# A nanobody against an archaeal MoaF-like domain

The target is an archaeal protein containing a MoaF-like domain, and the sequence used may be just one domain of it.

Target sequence: MRDFVGTTFEHEWTEGAYTGVIYRVEFISDTMLRWTGIAGFAKGRSDIQKYTLQKINDTISQFSWLANDGLSVIITYNFVTMRSFGVISTKTEQHVLRGSLRKLNSQ

Its site combines strands bearing Y23, W35, R45, Q49, L71 and I88 with loops bearing Y18, F41 and D69.

Starting nanobody: QVQLQESGGGLVQAGESLRLSCAASGGTSSIIAMGWFRQAPGKEREFVASIQVGDGSTYAMDFVKGRFTISRDNSKNTLYLQMNSLKPEDTAVYYCAAAVSSGSGSSGVFPIYWGQGTQVTVSS

A model of the two together, with the target as the first chain:
């Protein structure tokens, strides 16, 4: 499977508590990404996020990080089906999410 | 740790108004955005409206546009949702949520803190 570094995707959560949240994800490197909120709770915000990459196979990769106050984010992309799967955990709640991706032309 | 407490829910007739409040306490200086979500019986939780702490800009979903107004009193760390022209389909538990700044990035995509919820019931 091709390297996703340098590629931007538009990502939408379509199932779970964050349904309708849309953001762009630019993979700057295999440890850094930039997200930009397009719709829903994230709209109007942007930031750079350090992440841990785990390649599952040539088509599936997992991106994970810890954020302030114990938020755990695990997101899996399937680059063939263009589907995503998320587990977002806090100290008191866990949210299981499913979403979709669309590759954007990065120029 | 940030704690969020909602209040102001209740039973009202269609066409009436309610104002929800969410008091934030604890480490509130790290909050960058707050919002309201709702969950109707048998449905998934859904986003309603948000406000950015820094510049006060707001965003609301189309299904409440023109009827619901989100606002925040910075001096009291209190988030509000003014709900006008209520409809039976607005019946739900309403949750306050907050995102905080991250030393390593993007906690702002996802709320980290949730309130316990307040029930709004709109009868026809």
């Amino acid at each position: 499977m091709r390297d996703f570094v340098g590629t931007t995707f538009e990502h939408e959560w379509t199932e779970g508590a964050y349904t309708g949240v849309i953001y762009r994800v630019e993979f700057i490197s295999d440890t850094m990404l930039r997200w930009t909120g397009i719709a829903g709770f994230a709209k109007g915000r942007s930031d750079i996020q350090k992440y841990t990459l785990q390649k599952i196979n040539d088509t599936i990769s997992q991106f994970s990080w810890l954020a302030n106050d114990g938020l755990s984010v695990i997101i899996t992309y399937n680059f063939v089906t263009m589907r995503s799967f998320g587990v977002i955990s806090t100290k008191t709640e866990q949210h299981v999410l499913r979403g979709s991706l669309r590759k954007l032309n990065s120029q | 740790q940030v704690q969020l407490q909602e209040s102001g829910g209740g039973l009202v007739q269609a066409g009436e108004s309610l104002r929800l409040s969410c008091a934030a306490s604890g480490g509130t200086s790290s909050i960058i955005a707050m919002g309201w979500f709702r969950q109707a019986p048998g449905k998934e939780r859904e986003f309603v409206a948000s406000i950015q702490v820094g510049d006060g800009s707001t965003y609301a979903m189309d299904f409440v546009k023109g009827r619901f107004t989100i606002s925040r009193d910075n001096s009291k760390n209190t988030l509000y949702l003014q709900m006008n022209s209520l409809k039976p389909e607005d019946t739900a538990v309403y949750y306050c949520a907050a995102a905080v700044s991250s030393g390593s990035g993007s906690s702002g995509v996802f709320p980290i803190y949730w309130g316990q919820g307040t029930q709004v019931t709109v009868s026809s």

Numbering runs sequentially along each chain, not by an antibody scheme. None of these nanobodies was made or assayed, so all structures and outcomes are computed. Each round changed the parent sequence, meaning the best nanobody up to that point.

## Round 1: V109S/P111V

In CDR3, V109 lay against target Y23 and W35, and P111 against target Y18 and F41. The modelled interaction got weaker. The nanobody shifted, S109 and V111 moved to target I88 and L71, and framework R45 lost its salt bridge to target E93. Leaving those aromatic rings probably hurt, though neither change was isolated.

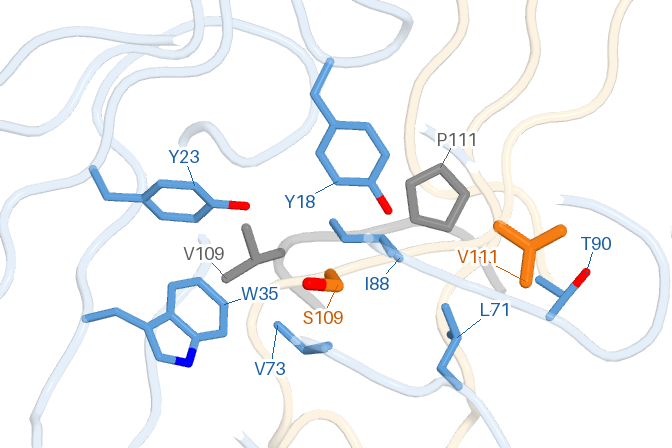
V109S/P111V near target Y18, Y23, W35, L71 and I88, with old side chains gray, new ones orange and target residues blue. In every panel, a dashed line is a polar contact in that particular model; the discussion ignores those that don't recur across predictions.

## Round 2: V100K/S104Y

In CDR3, V100 grazed target N68 and D69, while S104 had no lasting partner. This variant was expected to be a weaker binder. K100 only brushed target D69, and Y104 target D47 through Q49. The contacts do not explain the decline.

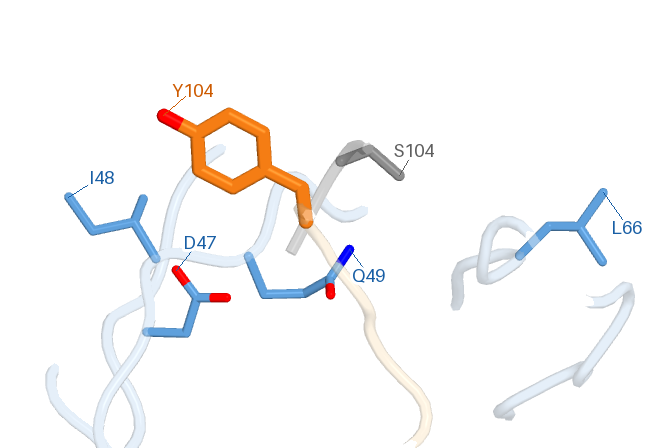
S104Y beside target D47, I48 and Q49.

## Round 3: I112S

CDR3 residue I112 rested on target L71. With serine, the modelled interaction got stronger, and the change was kept. S112 hydrogen-bonded to target D69, and binder V100 settled against the same aspartate. A small hydroxyl group apparently suited this acidic loop better than a greasy side chain.

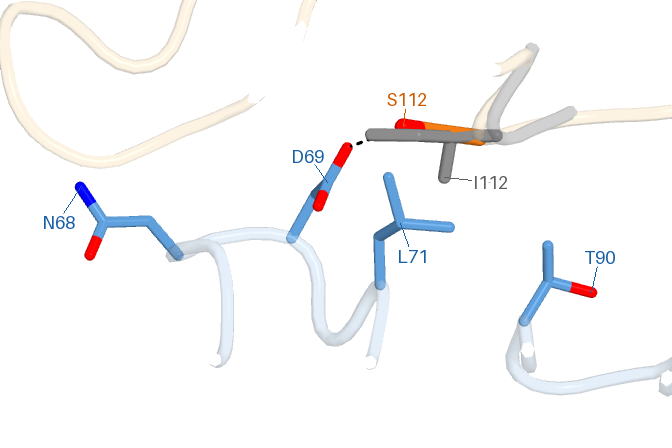
I112S beside target D69 and L71.

## Round 4: G103K/S112L

CDR3 residue G103 had no regular contact, and S112 bonded to target D69. The pair was less likely to bind, by the model. K103 found no partner, while L112 touched target D69, L71 and T90. Although binder Y113 now bonded to that aspartate, losing the serine's bond may have mattered; the lysine could also have contributed.

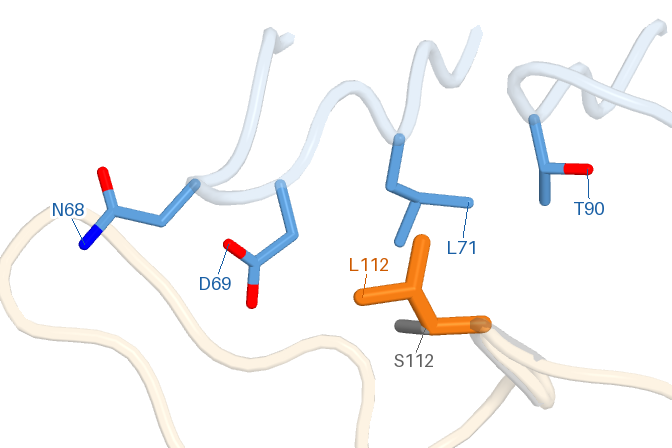
S112L among target D69, L71 and T90.

## Round 5: Q52N/Y59Q

In CDR2, Q52 lay against target G44 and R45, and Y59 across target A39, G40 and K43. The result was expected to be a stronger binder, and both changes entered the parent sequence. N52 hydrogen-bonded to target R45 and the K43 backbone, whereas Q59 retained only K43. The shorter amide at 52 plausibly fitted this loop better, but it was not tested alone.

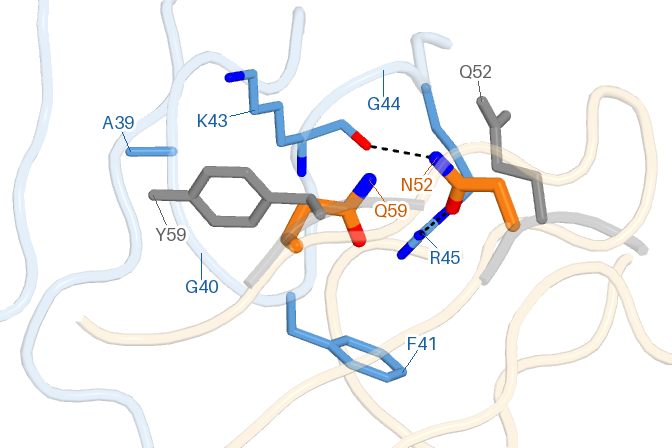
Q52N/Y59Q along target A39, G40, K43 and R45.

## Round 6: S50Y

CDR2 residue S50 touched target F41. Tyrosine weakened the modelled interaction. Y50 covered target G40 through K43 and bonded to target R45 and the K43 backbone, while binder N52 lost those same bonds. In this background, the tyrosine may simply have displaced a useful neighbour.

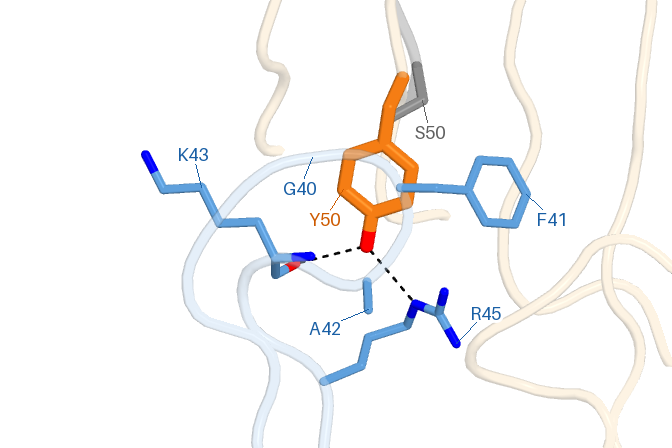
S50Y against target G40 through K43 and R45.

## Round 7: A33L/N52S/S106A

CDR1 residue A33 touched target F41 and R45, N52 bonded to target K43 and R45, and CDR3 residue S106 skimmed target D47, Q49 and A67. The model made binding far less likely. L33 added target A42 and A106 reached target W35, but S52 kept only the arginine bond. Binder G108 lost its backbone bond to that arginine, suggesting disruption around it.

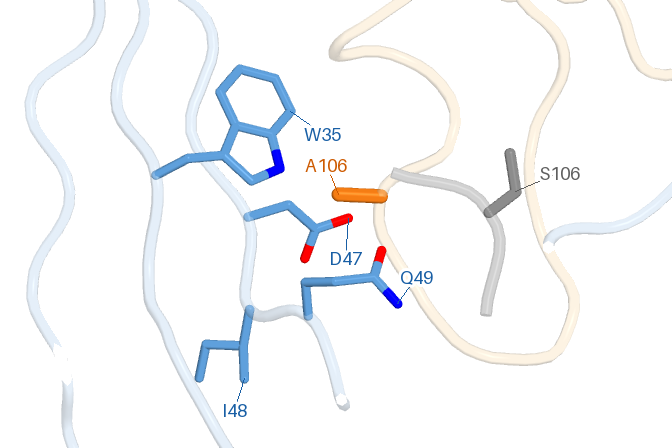
S106A near target W35, D47 and Q49, with the old binder laid onto the new pose.

## Round 8: S102D/F110L

In CDR3, the S102 backbone bonded to target N68, and F110 nestled among target W13, Y18, V73 and I88. A weaker binder was predicted. D102 touched the asparagine without bonding, and L110 reached only target Y18 and I88. Leucine probably underfilled the hydrophobic pocket, although added negative charge near target D69 could also have hurt.

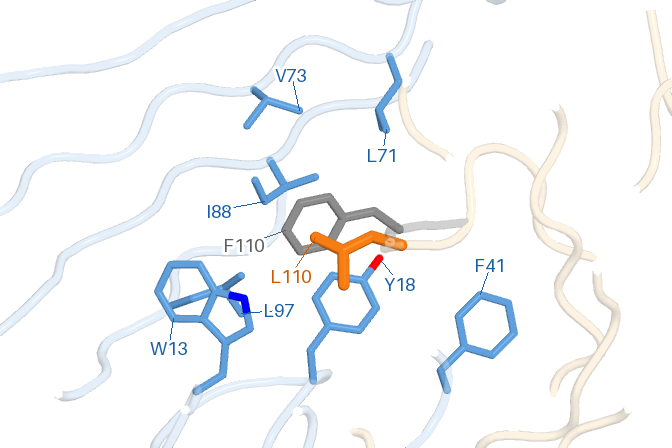
F110L among target W13, Y18, V73 and I88.

## Round 9: V109I

V109 sat against target Y23 and W35. The modelled interaction was essentially unchanged, and the parent sequence stayed. I109 met the same rings, so the extra carbon seemed tolerated without adding much.

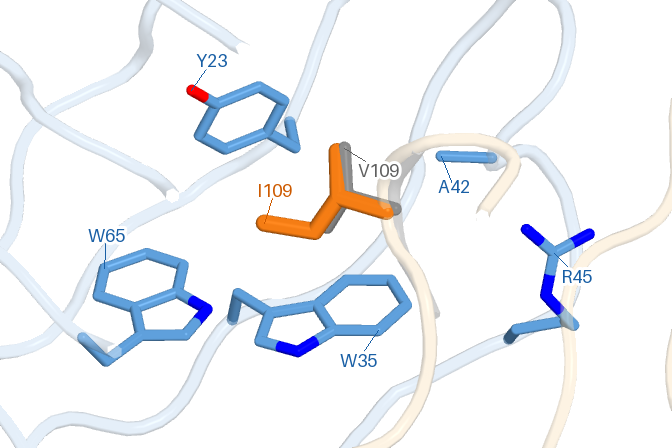
V109I against target Y23 and W35.

## Round 10: I32W/A33V/S50W

CDR1 residue I32 leaned on target R45, A33 on target F41 and R45, and S50 on that phenylalanine. This variant was expected to be a much weaker binder. W32 kept the arginine, V33 lost it, and W50 bonded to the target G40 backbone. Binder N52 lost its bond to target K43, perhaps crowded by the combined bulk.

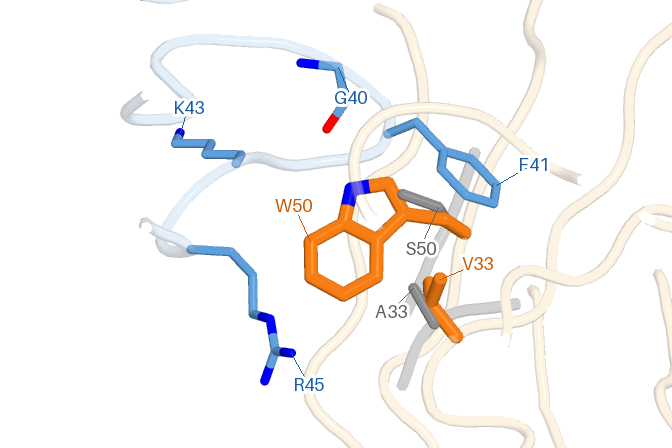
S50W and A33V near target G40, F41, K43 and R45.

## Round 11: S102G/S107T/Y113H

In CDR3, S102 bonded to target N68, S107 made backbone bonds to target W35 and Q49 while touching W65, and Y113 grazed target D69. Binding became less likely, by the model. H113 settled on the aspartate, but G102 and T107 made only glancing contacts. The lost backbone bonds were a plausible cause.

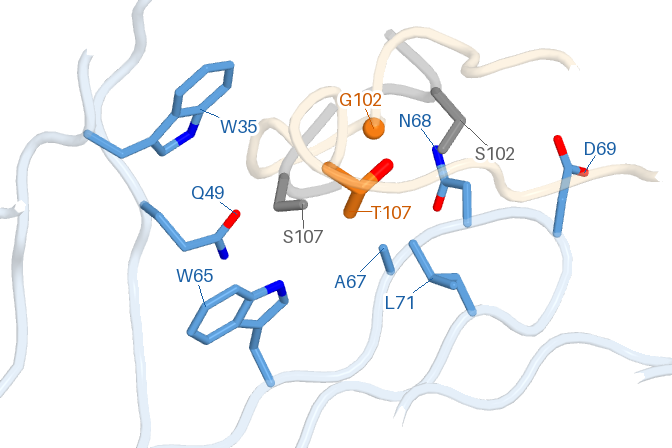
S107T and S102G near target W35, Q49, W65 and N68.

## Round 12: Q59Y/P111L/Y113F

Q59 touched target K43, P111 lay on target Y18 and F41, and Y113 brushed target D69. The modelled interaction got much weaker. Y59 reached only target A39, L111 moved to target L71 and T90, and F113 had no stable partner. As in round 1, the nanobody shifted and lost its salt bridge to target E93, hinting that the proline helped fix its position.

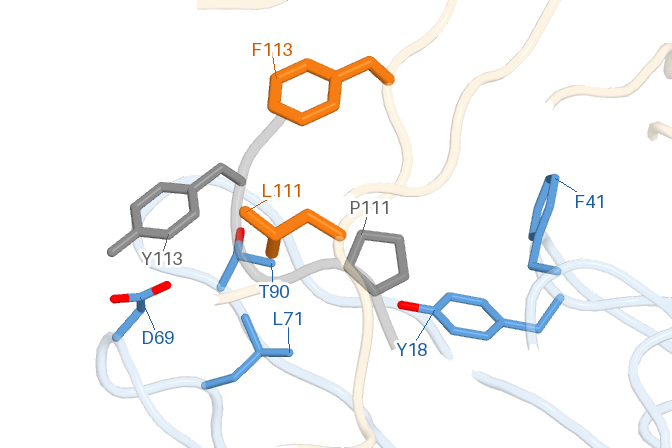
P111L and Y113F near target Y18, F41, D69, L71 and T90.

## Round 13: G108I/V109I

The G108 backbone in CDR3 bonded to target R45, and V109 met target Y23 and W35. Together, the changes made binding far less likely in the model. Those contacts survived, but binder A33 and N52 no longer rested against the arginine. Since V109I alone was neutral, the likely cause was bulk or lost backbone freedom at 108.

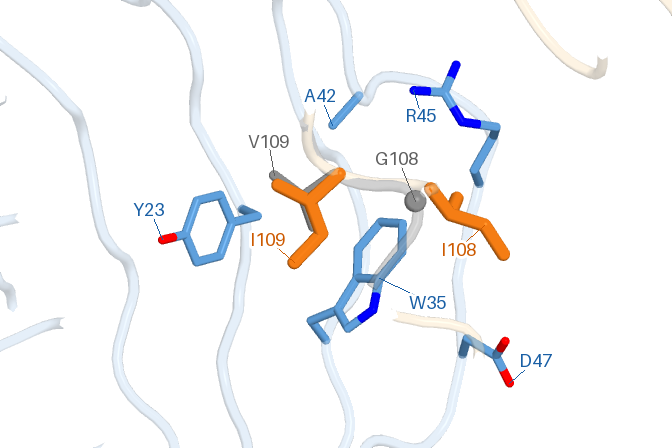
G108I/V109I beside target Y23, W35 and R45.

## Round 14: P111F

P111 lay against target Y18 and F41. Phenylalanine gave a much weaker predicted binder. F111 kept both partners and made a backbone bond to the tyrosine, yet binder I32 and A33 lost their hold on target R45, and A33 on F41. The larger ring may have pushed CDR1 away, or CDR3 may have needed proline's rigidity.

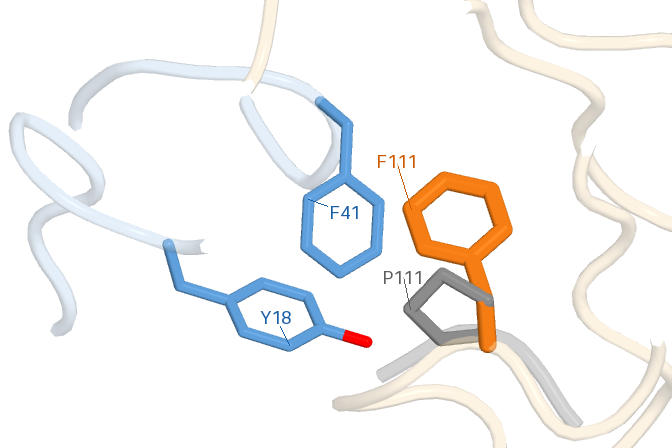
P111F beside target Y18 and F41.

## Round 15: S50Y/Q59Y/V109I

S50 touched target F41, Q59 target K43, and V109 target Y23 and W35. The combination was expected to be a stronger binder and became the parent sequence. Y50 again took over N52's hydrogen bonds, Y59 spanned target A39, G40 and K43, and I109 kept both rings. CDR3 also gained bonds to target D47 and N68. Alone, S50Y had weakened the prediction and V109I had been neutral, so the tyrosines may have worked together over this loop.

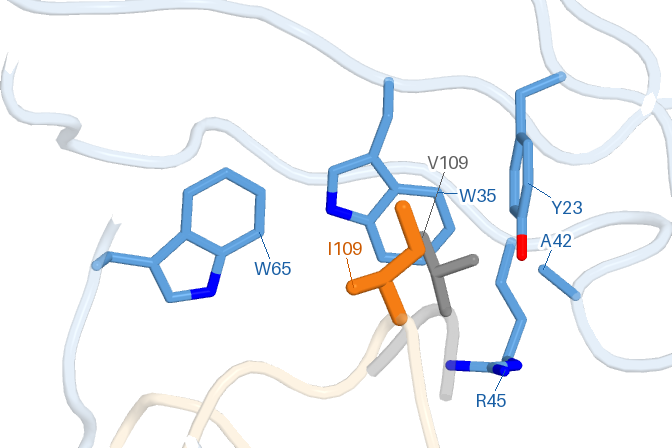
V109I against target Y23 and W35.

## Round 16: S107Q/F110M

S107 hydrogen-bonded to target Q49 and W65, and F110 contacted target Y18, L71, V73 and I88. The modelled interaction weakened sharply. Q107 made only a backbone bond to target D47, and M110 retained just target Y18 and I88. Methionine seemed to fill the pocket incompletely, like leucine, but the lost serine bonds could have mattered too.

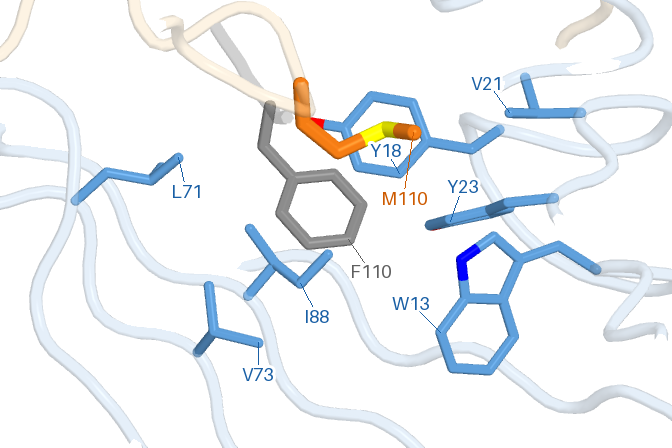
F110M among target Y18, L71, V73 and I88.

## The best design and what the target wants

The best design came from round 15 and carried S50Y/Q52N/V109I/I112S, with Y59 restored. It was expected to be a far stronger binder than the start, and its interface was predicted confidently.

Final nanobody: QVQLQESGGGLVQAGESLRLSCAASGGTSSIIAMGWFRQAPGKEREFVAYINVGDGSTYAMDFVKGRFTISRDNSKNTLYLQMNSLKPEDTAVYYCAAAVSSGSGSSGIFPSYWGQGTQVTVSS

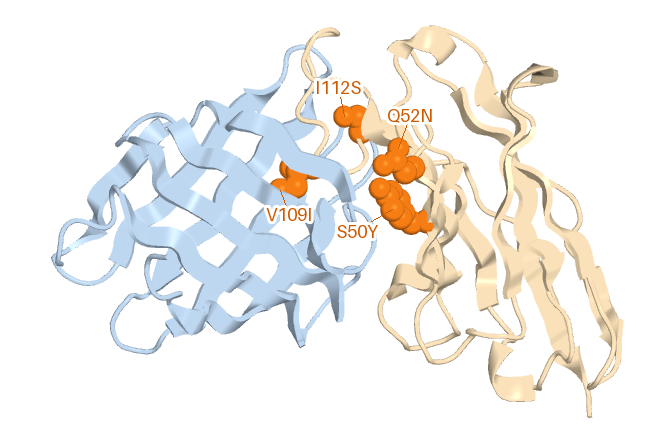
The final complex, with the target pale blue, the binder pale orange and side chains differing from the start as orange spheres.

The predictions favor a hydrophobic CDR3 core: valine or isoleucine at 109 against target Y23 and W35, phenylalanine at 110 in the pocket around target V73 and I88, and proline at 111 against target Y18 and F41. Small residues suit its flanks, with glycine at 108, serine at 107 bonding to target Q49 and W65, and serine at 112 bonding to target D69.

Over the target's A39 to R45 stretch, they favor paired tyrosines at binder 50 and 59, with asparagine at 52. The nanobody framework also contributes, through F37 and F47 on target F41, and R45 paired with target E93.

They argue against replacing the binder's P111, shrinking F110, enlarging A33, S107 or G108, and placing an aliphatic side chain at 112, though most of that evidence came from combined changes.